Side-chain swaps in a minibinder against an RmlC-like cupin

The site on this RmlC-like cupin, from the Colletotrichum acutatum species complex, posed a mixed chemical problem. Its strands offered aromatic rings to be covered, while nearby histidines and backbone groups needed hydrogen-bond partners if they were to give up water. An 85-residue helical minibinder had to accommodate both. All structures and binding outcomes here were computed, and none was measured.

Target sequence: MPSKPNSQRDSESEVRSWGFPHVFTWTDGPNAHYSPHSHRGLTTHLILRGNLTITYPKDKNPDKVTYGVGDRIDVDAGRVHEVWIGDEGCTYVIGE

Starting binder: SYFQYLYDEIEKIAPPELRSIVRRYKRRRALLERAASENISDEVLNALEQAIFEDFKRAMEARIAKMPPARAAEAREILAPKLNP

Structure prediction before any mutation:
Amino acid sequence: MPSKPNSQRDSESEVRSWGFPHVFTWTDGPNAHYSPHSHRGLTTHLILRGNLTITYPKDKNPDKVTYGVGDRIDVDAGRVHEVWIGDEGCTYVIGE
Amino acid sequence: SYFQYLYDEIEKIAPPELRSIVRRYKRRRALLERAASENISDEVLNALEQAIFEDFKRAMEARIAKMPPARAAEAREILAPKLNP
């Protein structure tokens, strides 16, 4: 079976199959930054191109972790996170 | 589409000062969707929808910048869950 979606439609279908009713694809340019924030529900992110780095500044021992193509990143409801987009931008599917 | 859902959710929580901007961009997005041809790829349509949403975010921030500082901070906090990944 394919281990990775080949198109935006395929990638969005995969995220939907994980149980997320609201799914969209987003592309950030290089070095975009998202200040600390949270969401009311669980959100997921499937990286299609580039990379992003995330940290959880309200956690006791926050680490920055960089994710790339094929990675799935789940952010729990209410968990405050901060995001940096890599030097080549990042395209990812968001599910919520 | 997801962007329609997103604007609807933002409208529910938006401070009163921002509601006309939200409605304006809901209409602009709806016009794009109606004008889109069957020949436009999912990727192109998504890019156009995203461009409208980015312009919407700029319009929202421009209006927030005219608010008193405490009101502006409140508005940004309320909207952050819907304006950020």

In the starting model, the binder's first helix lay against target His22 and Phe24, its third helix crossed target Trp26, and its C-terminal tail reached target Tyr34 and Tyr92. Each mutant was compared with the reference, meaning the best design up to that point. All swaps were in the binder.

1. Ala80Gln/Lys82Phe/Asn84Pro changed the C-terminal end, where Ala80 grazed target His37, Lys82 had no lasting partner, and Asn84 rested on target Tyr34 and His37. The mutant ranked better and became the reference. Gln80 hydrogen-bonded to the backbone of target Ser38 and Pro84 met target Phe24, while Phe82 made no consistent contact. Proline may have stiffened the tail, though the three contributions could not be separated.

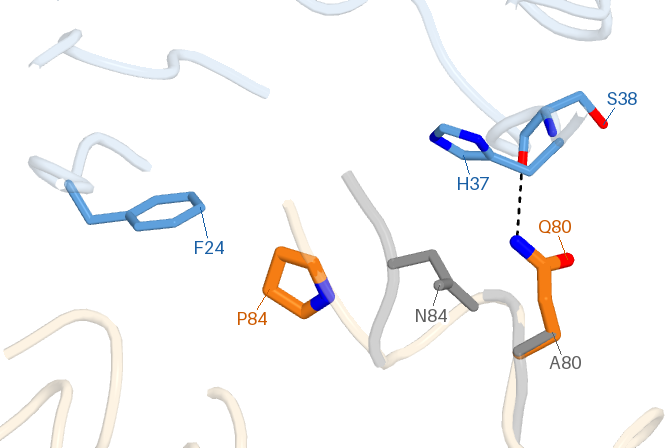
Asn84Pro and Ala80Gln near target Phe24, His37 and Ser38, with old side chains in gray overlaid on the new pose, new ones in orange and target residues in blue. These views use one predicted model apiece and draw its polar contacts as dashes; the discussion ignores those that don't recur across predictions.

2. Pro81Ala removed a ring in the fourth helix that leaned on target Arg40. Predicted affinity was essentially unchanged, and the reference stayed. Ala81 made a backbone hydrogen bond to target His39, while binder Gln80 lost its bond to target Ser38, so gains and losses may have cancelled.

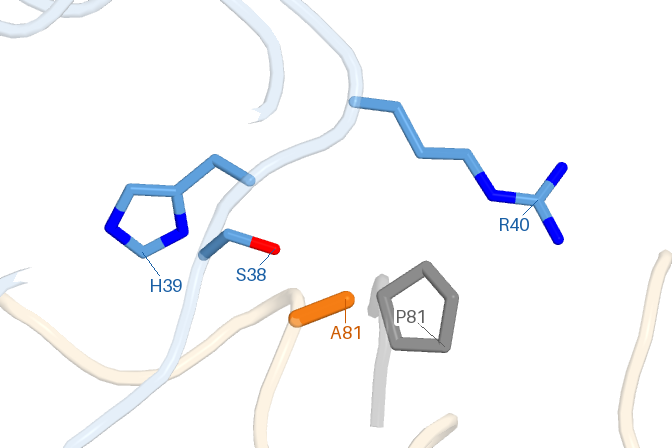
Pro81Ala beside target Ser38, His39 and Arg40.

3. In Tyr2Ile/Ala70Arg, the outgoing tyrosine had touched target His22 and Phe24 and hydrogen-bonded to target Glu96; Ala70, in the fourth helix, had no regular partner. The pair was predicted to stabilize the complex and was kept. Ile2 held both ring contacts without target Glu96, and Arg70 stayed off the interface. Nonpolar packing apparently sufficed at position 2, although either swap could have supplied the gain.

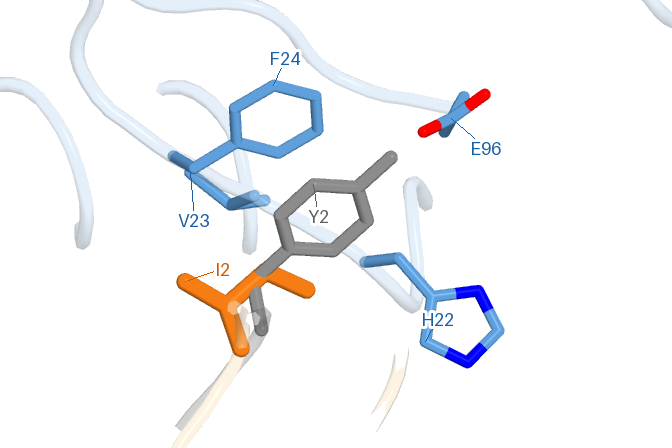
Tyr2Ile with target His22, Val23, Phe24 and Glu96.

4. Asn46Tyr/Glu54Phe/Pro85Trp introduced three aromatics. In the third helix, Asn46 had bonded to the backbone of target Thr25 and Glu54 had lain on target Trp26, while terminal Pro85 touched target Trp26, Tyr34 and Tyr92. Predicted affinity decreased sharply. The binder could not be placed reliably, perhaps because the larger rings overfilled occupied sites.

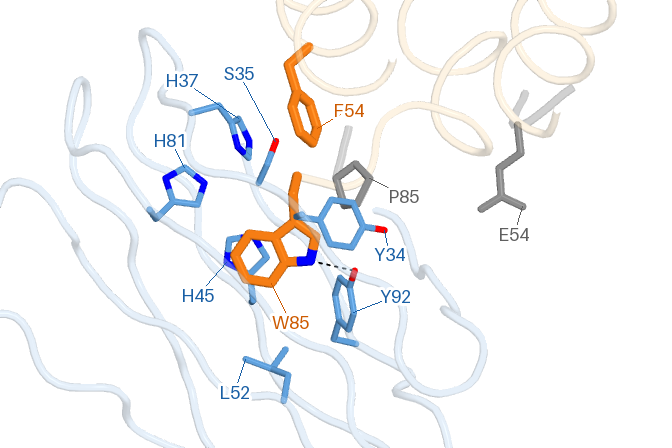
Pro85Trp and Glu54Phe, with target residues including Tyr34, His45 and Tyr92.

5. Tyr5Thr/Phe53Trp/Leu83Ser altered residues that respectively covered target His22, lay against target Trp26 and brushed target His39. By the model, this mutant was far less likely to bind. No dependable arrangement emerged, and disturbing two aromatic contacts at once was a plausible cause.

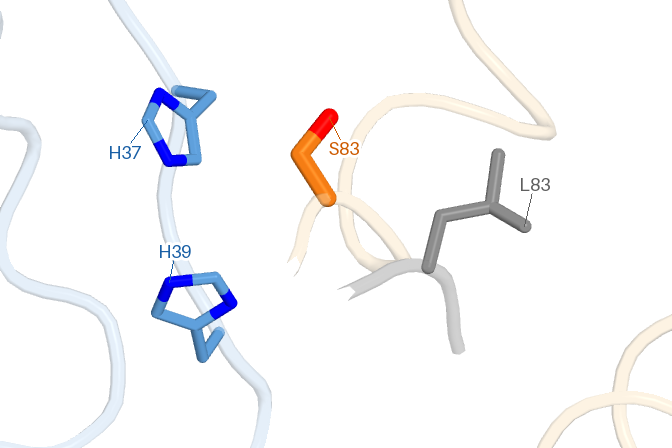
Leu83Ser near target His37 and His39.

6. Asp42Trp replaced the third-helix carboxylate that formed a salt bridge with target Arg9. It ranked about level with the reference and was not retained. The indole lay against target Arg9 and Glu12, suggesting that broad packing could substitute for the charge pair.

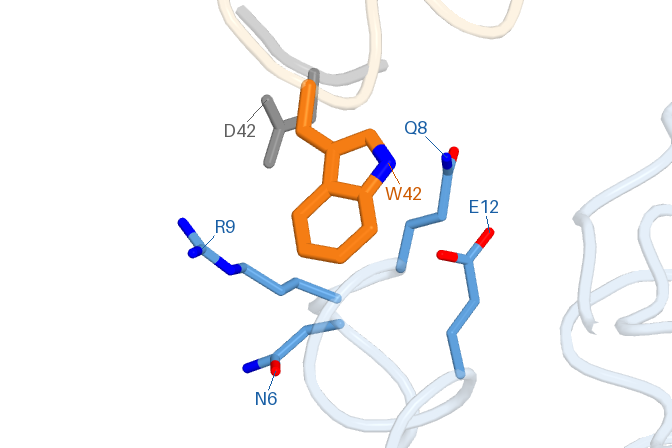
Asp42Trp among target Asn6, Gln8, Arg9 and Glu12.

7. Tyr5Phe/Gln80Ala/Pro84Asn took the hydroxyl from the ring on target His22 and restored two starting residues. In the reference, Gln80 contacted target His37 and Ser38, and Pro84 sat on target Phe24 and Trp26. The swaps were predicted to destabilize the complex severely. No trustworthy pose remained to explain this, though a looser tail might have contributed.

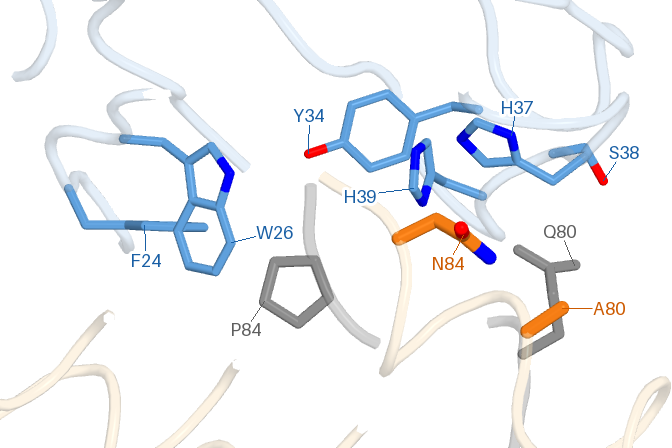
Pro84Asn and Gln80Ala, with target residues including Phe24, Trp26, His37 and Ser38.

8. Glu43Asp/Gln50His/Glu54Val ran along the third helix. Glu43 had touched target Gln8, the other two had met target Trp26, and Gln50 had also bonded to the backbone of target Thr27. The mutant ranked far worse, and its placement was uncertain. The replacements may have lacked the necessary reach, and aspartate and valine generally suit helices less well than glutamate.

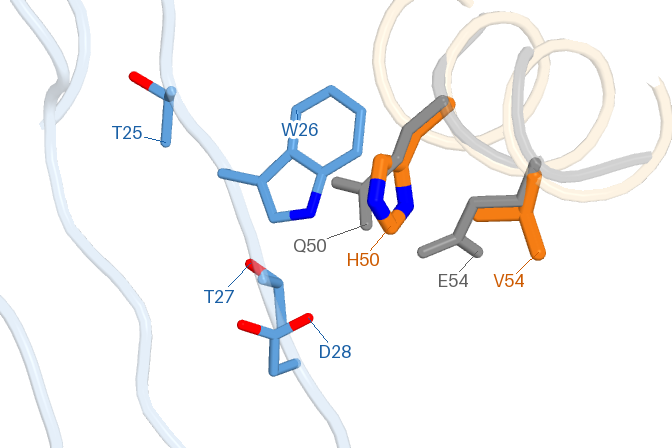
Gln50His and Glu54Val, overlaid on the reference pose, with target Thr25 through Asp28.

9. Gln80Ala/Phe82Lys removed the glutamine at target His37 and Ser38 and the phenyl ring that by now rested on target Arg40. A large decrease in predicted affinity followed, with no well-defined pose. Lysine might have been repelled by that arginine, or the glutamine's hydrogen bond missed. Keeping binder Pro84 was evidently not enough.

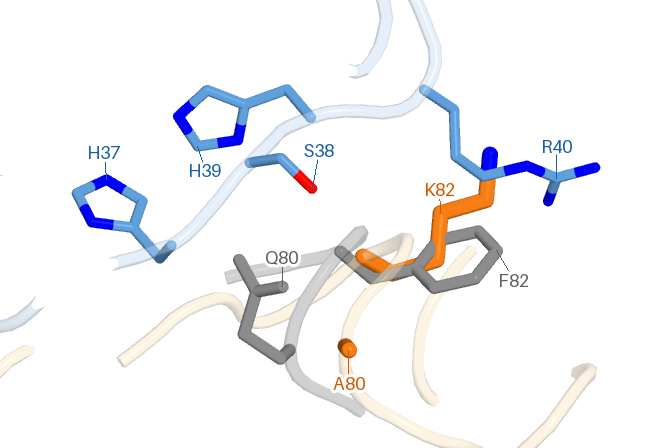
Phe82Lys and Gln80Ala, overlaid on the reference pose, with target His37 through Arg40.

10. Arg34Glu/Gln80Ala/Pro84Asn reversed a second-helix charge outside the interface, and again replaced Gln80, at target His37 and Ser38, and Pro84, on target Phe24 and Trp26. The model judged binding much less likely. The binder adopted another pose in which none of the new residues held a contact, consistent with the loss of a tail anchor.

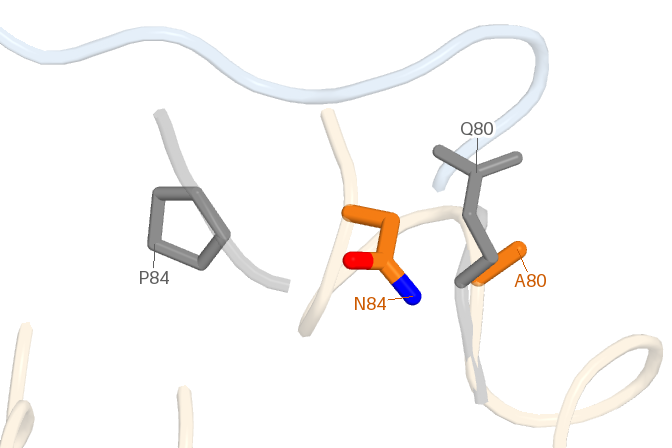
Gln80Ala and Pro84Asn, with the old binder overlaid on the new pose.

11. Tyr5Trp/Phe82Lys/Pro84Asn enlarged the ring on target His22 and replaced the residues lying on target Arg40 and on target Phe24 and Trp26. This combination ranked far worse. Without a credible pose, possible crowding at position 5 could not be distinguished from damage to the tail.

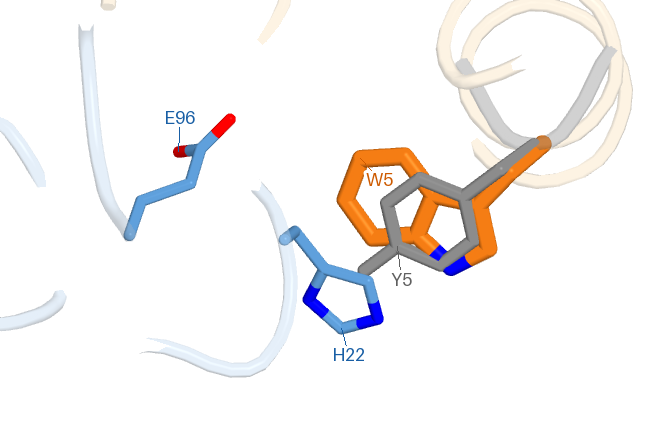
Tyr5Trp, overlaid on the reference pose, beside target His22 and Glu96.

12. Tyr5Arg/Glu43Asn/Phe53Tyr changed the partners of target His22, Gln8 and Trp26, respectively. Predicted affinity fell steeply. The binder docked differently, with Asn43 against target Arg40 and both Arg5 and Tyr53 disengaged, so the original residues probably helped set its orientation.

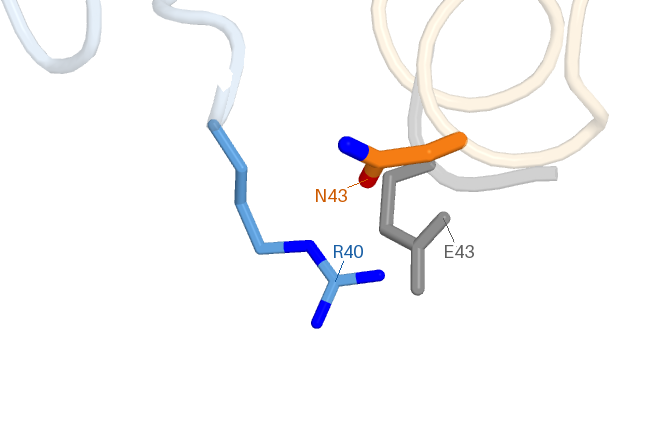
Glu43Asn near target Arg40, with the old binder overlaid on the new pose.

13. Arg63Glu/Pro84Asn exchanged a third-helix arginine lacking any stable target contact and the proline on target Phe24 and Trp26. The pair was predicted to destabilize the complex greatly, leaving the pose unresolved. Every mutant that restored Asn84 had fared similarly, which implicated the loss of proline, although that swap was never made alone.

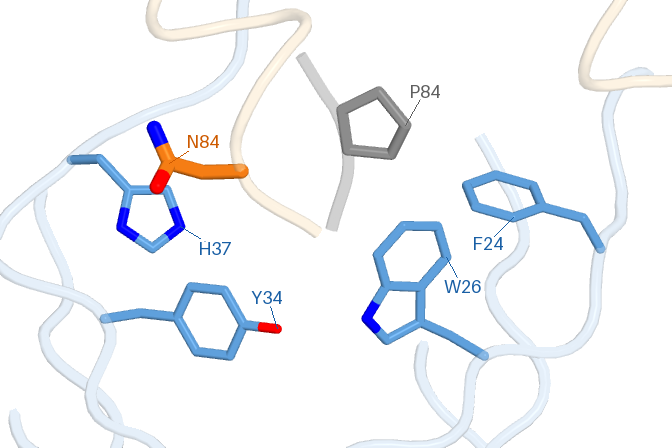
Pro84Asn with target Phe24, Trp26, Tyr34 and His37.

14. Leu31Glu/Leu48Arg/Pro81Ser put charges in place of two noncontacting leucines in the second and third helices, and removed the proline on target Arg40. Predicted affinity increased, making this the reference. Ser81 formed a backbone hydrogen bond to target His39, binder Ile2 reached target Val23, and binder Asn46 regained packing on target Gln8 and Thr25, while binder Gln80 let go. Ala81 had made the same backbone bond without benefit, so that bond alone was an unlikely explanation.

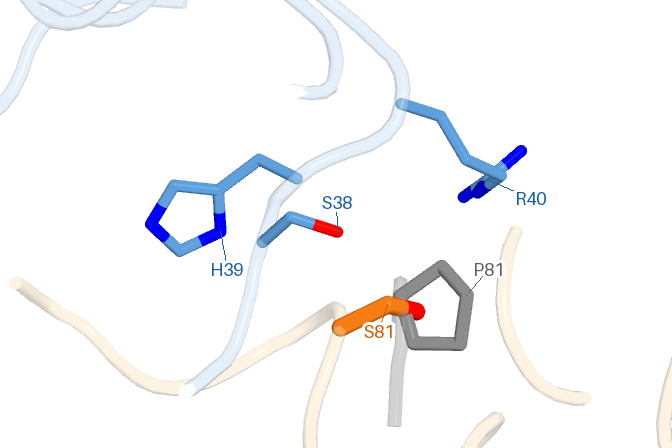
Pro81Ser beside target Ser38, His39 and Arg40.

15. Asn46Ser/Leu83Ala/Pro85Leu shortened Asn46, at target Gln8 and Thr25, and Leu83, now on target Tyr34 and His37. It also replaced the proline nestled against target Tyr34, Val83 and Tyr92. The mutant ranked worse. Leu85 reached further, to target His45 and Leu52, but Ser46 lost the bond to target Thr25 and Ala83 kept only target Tyr34. Those losses may have outweighed the added packing.

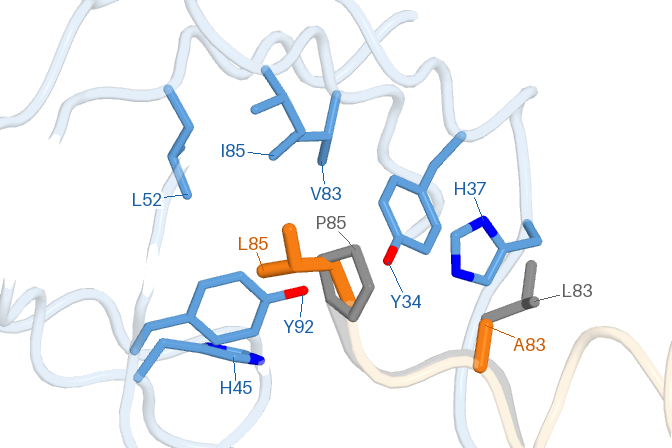
Pro85Leu and Leu83Ala, with target residues including Tyr34, His45, Leu52 and Tyr92.

16. Arg29Ser trimmed a second-helix residue with no persistent target contact. The mutant was more likely to bind, by the model, and was carried forward. Ser29 likewise stayed clear of the target, and binder Phe3 lost its contact with target Trp26. The contacts did not explain the gain.

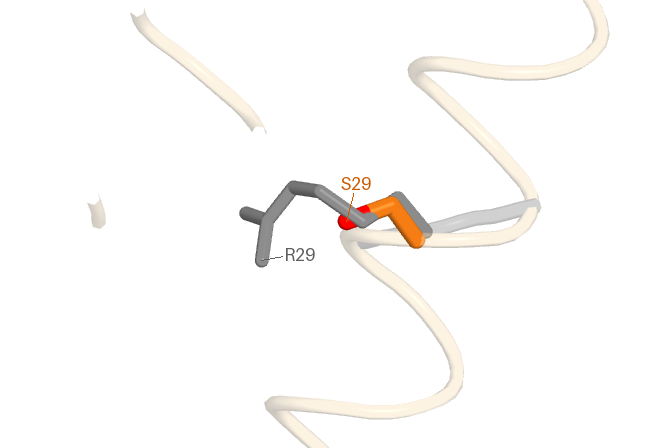
Arg29Ser, with no target residue near enough to be drawn.

17. Gln50Val/Pro85Thr replaced the glutamine spanning target Trp26 and the Thr27 backbone, and the proline against target Tyr34, Val83 and Tyr92. Predicted affinity decreased, and the reference stood. Thr85 preserved those packing partners, and Val50 still touched target Trp26 but had no side-chain group to bond with target Thr27. That missing bond was a plausible cost, though binder Glu54 also left target Trp26 and the proline's loss may have mattered.

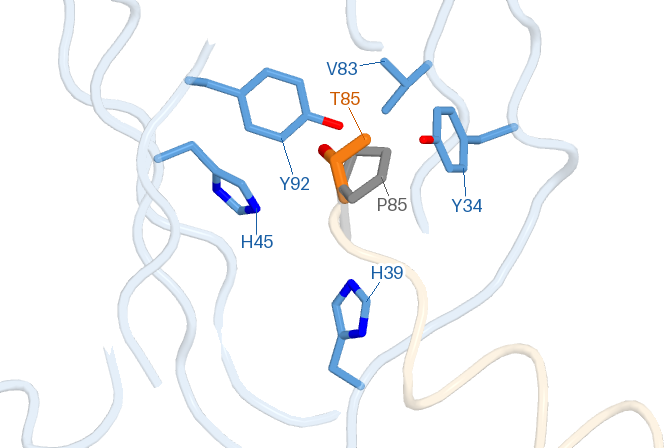
Pro85Thr among target Tyr34, His39, His45, Val83 and Tyr92.

The best design was mutant 16, which combined its own swap with those of mutants 1, 3 and 14. It ranked far better than the start, and its interface was predicted with confidence.

Final binder: SIFQYLYDEIEKIAPPELRSIVRRYKRRSAELERAASENISDEVLNAREQAIFEDFKRAMEARIAKMPPRRAAEAREILQSFLPP

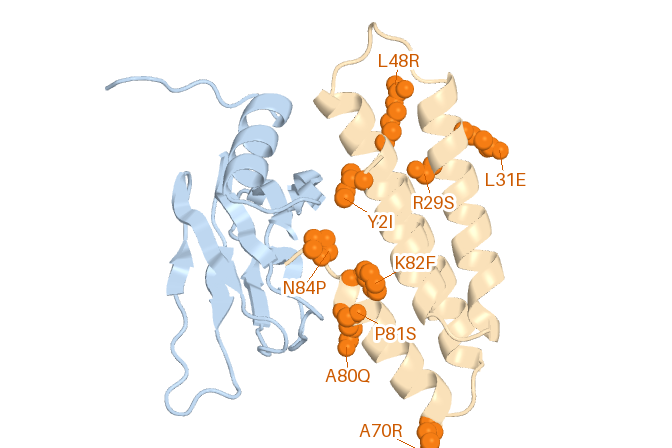
The final complex, with the target pale blue, the binder pale orange and side chains that differ from the start as orange spheres.

Overall, the predictions favored nonpolar cover for the target's rings, combined with polar side chains long enough to reach its backbone. Binder Ile2, Tyr5 and Leu6 covered the strand from target His22 to Phe24, and binder Gln50, Phe53 and Glu54 gathered on target Trp26. Binder Glu43, Asn46 and Gln50 bonded to the backbone of target Gln8, Thr25 and Thr27, respectively. Opposite target Arg9, position 42 accepted either aspartate or tryptophan.

At the C-terminal end, the favored binder kept Phe82, followed by a compact, nonpolar Leu83, Pro84 and Pro85. These last three lay against target Trp26, Tyr34 and Tyr92, with the prolines offering backbone groups to the target's histidines. The predictions disfavored combinations that restored the starting residues at 80, 82 or 84, put several large aromatics at occupied sites, or removed the amides at 46 or 50. Most of that evidence came from grouped swaps, so it supported these patterns more firmly than any single residue.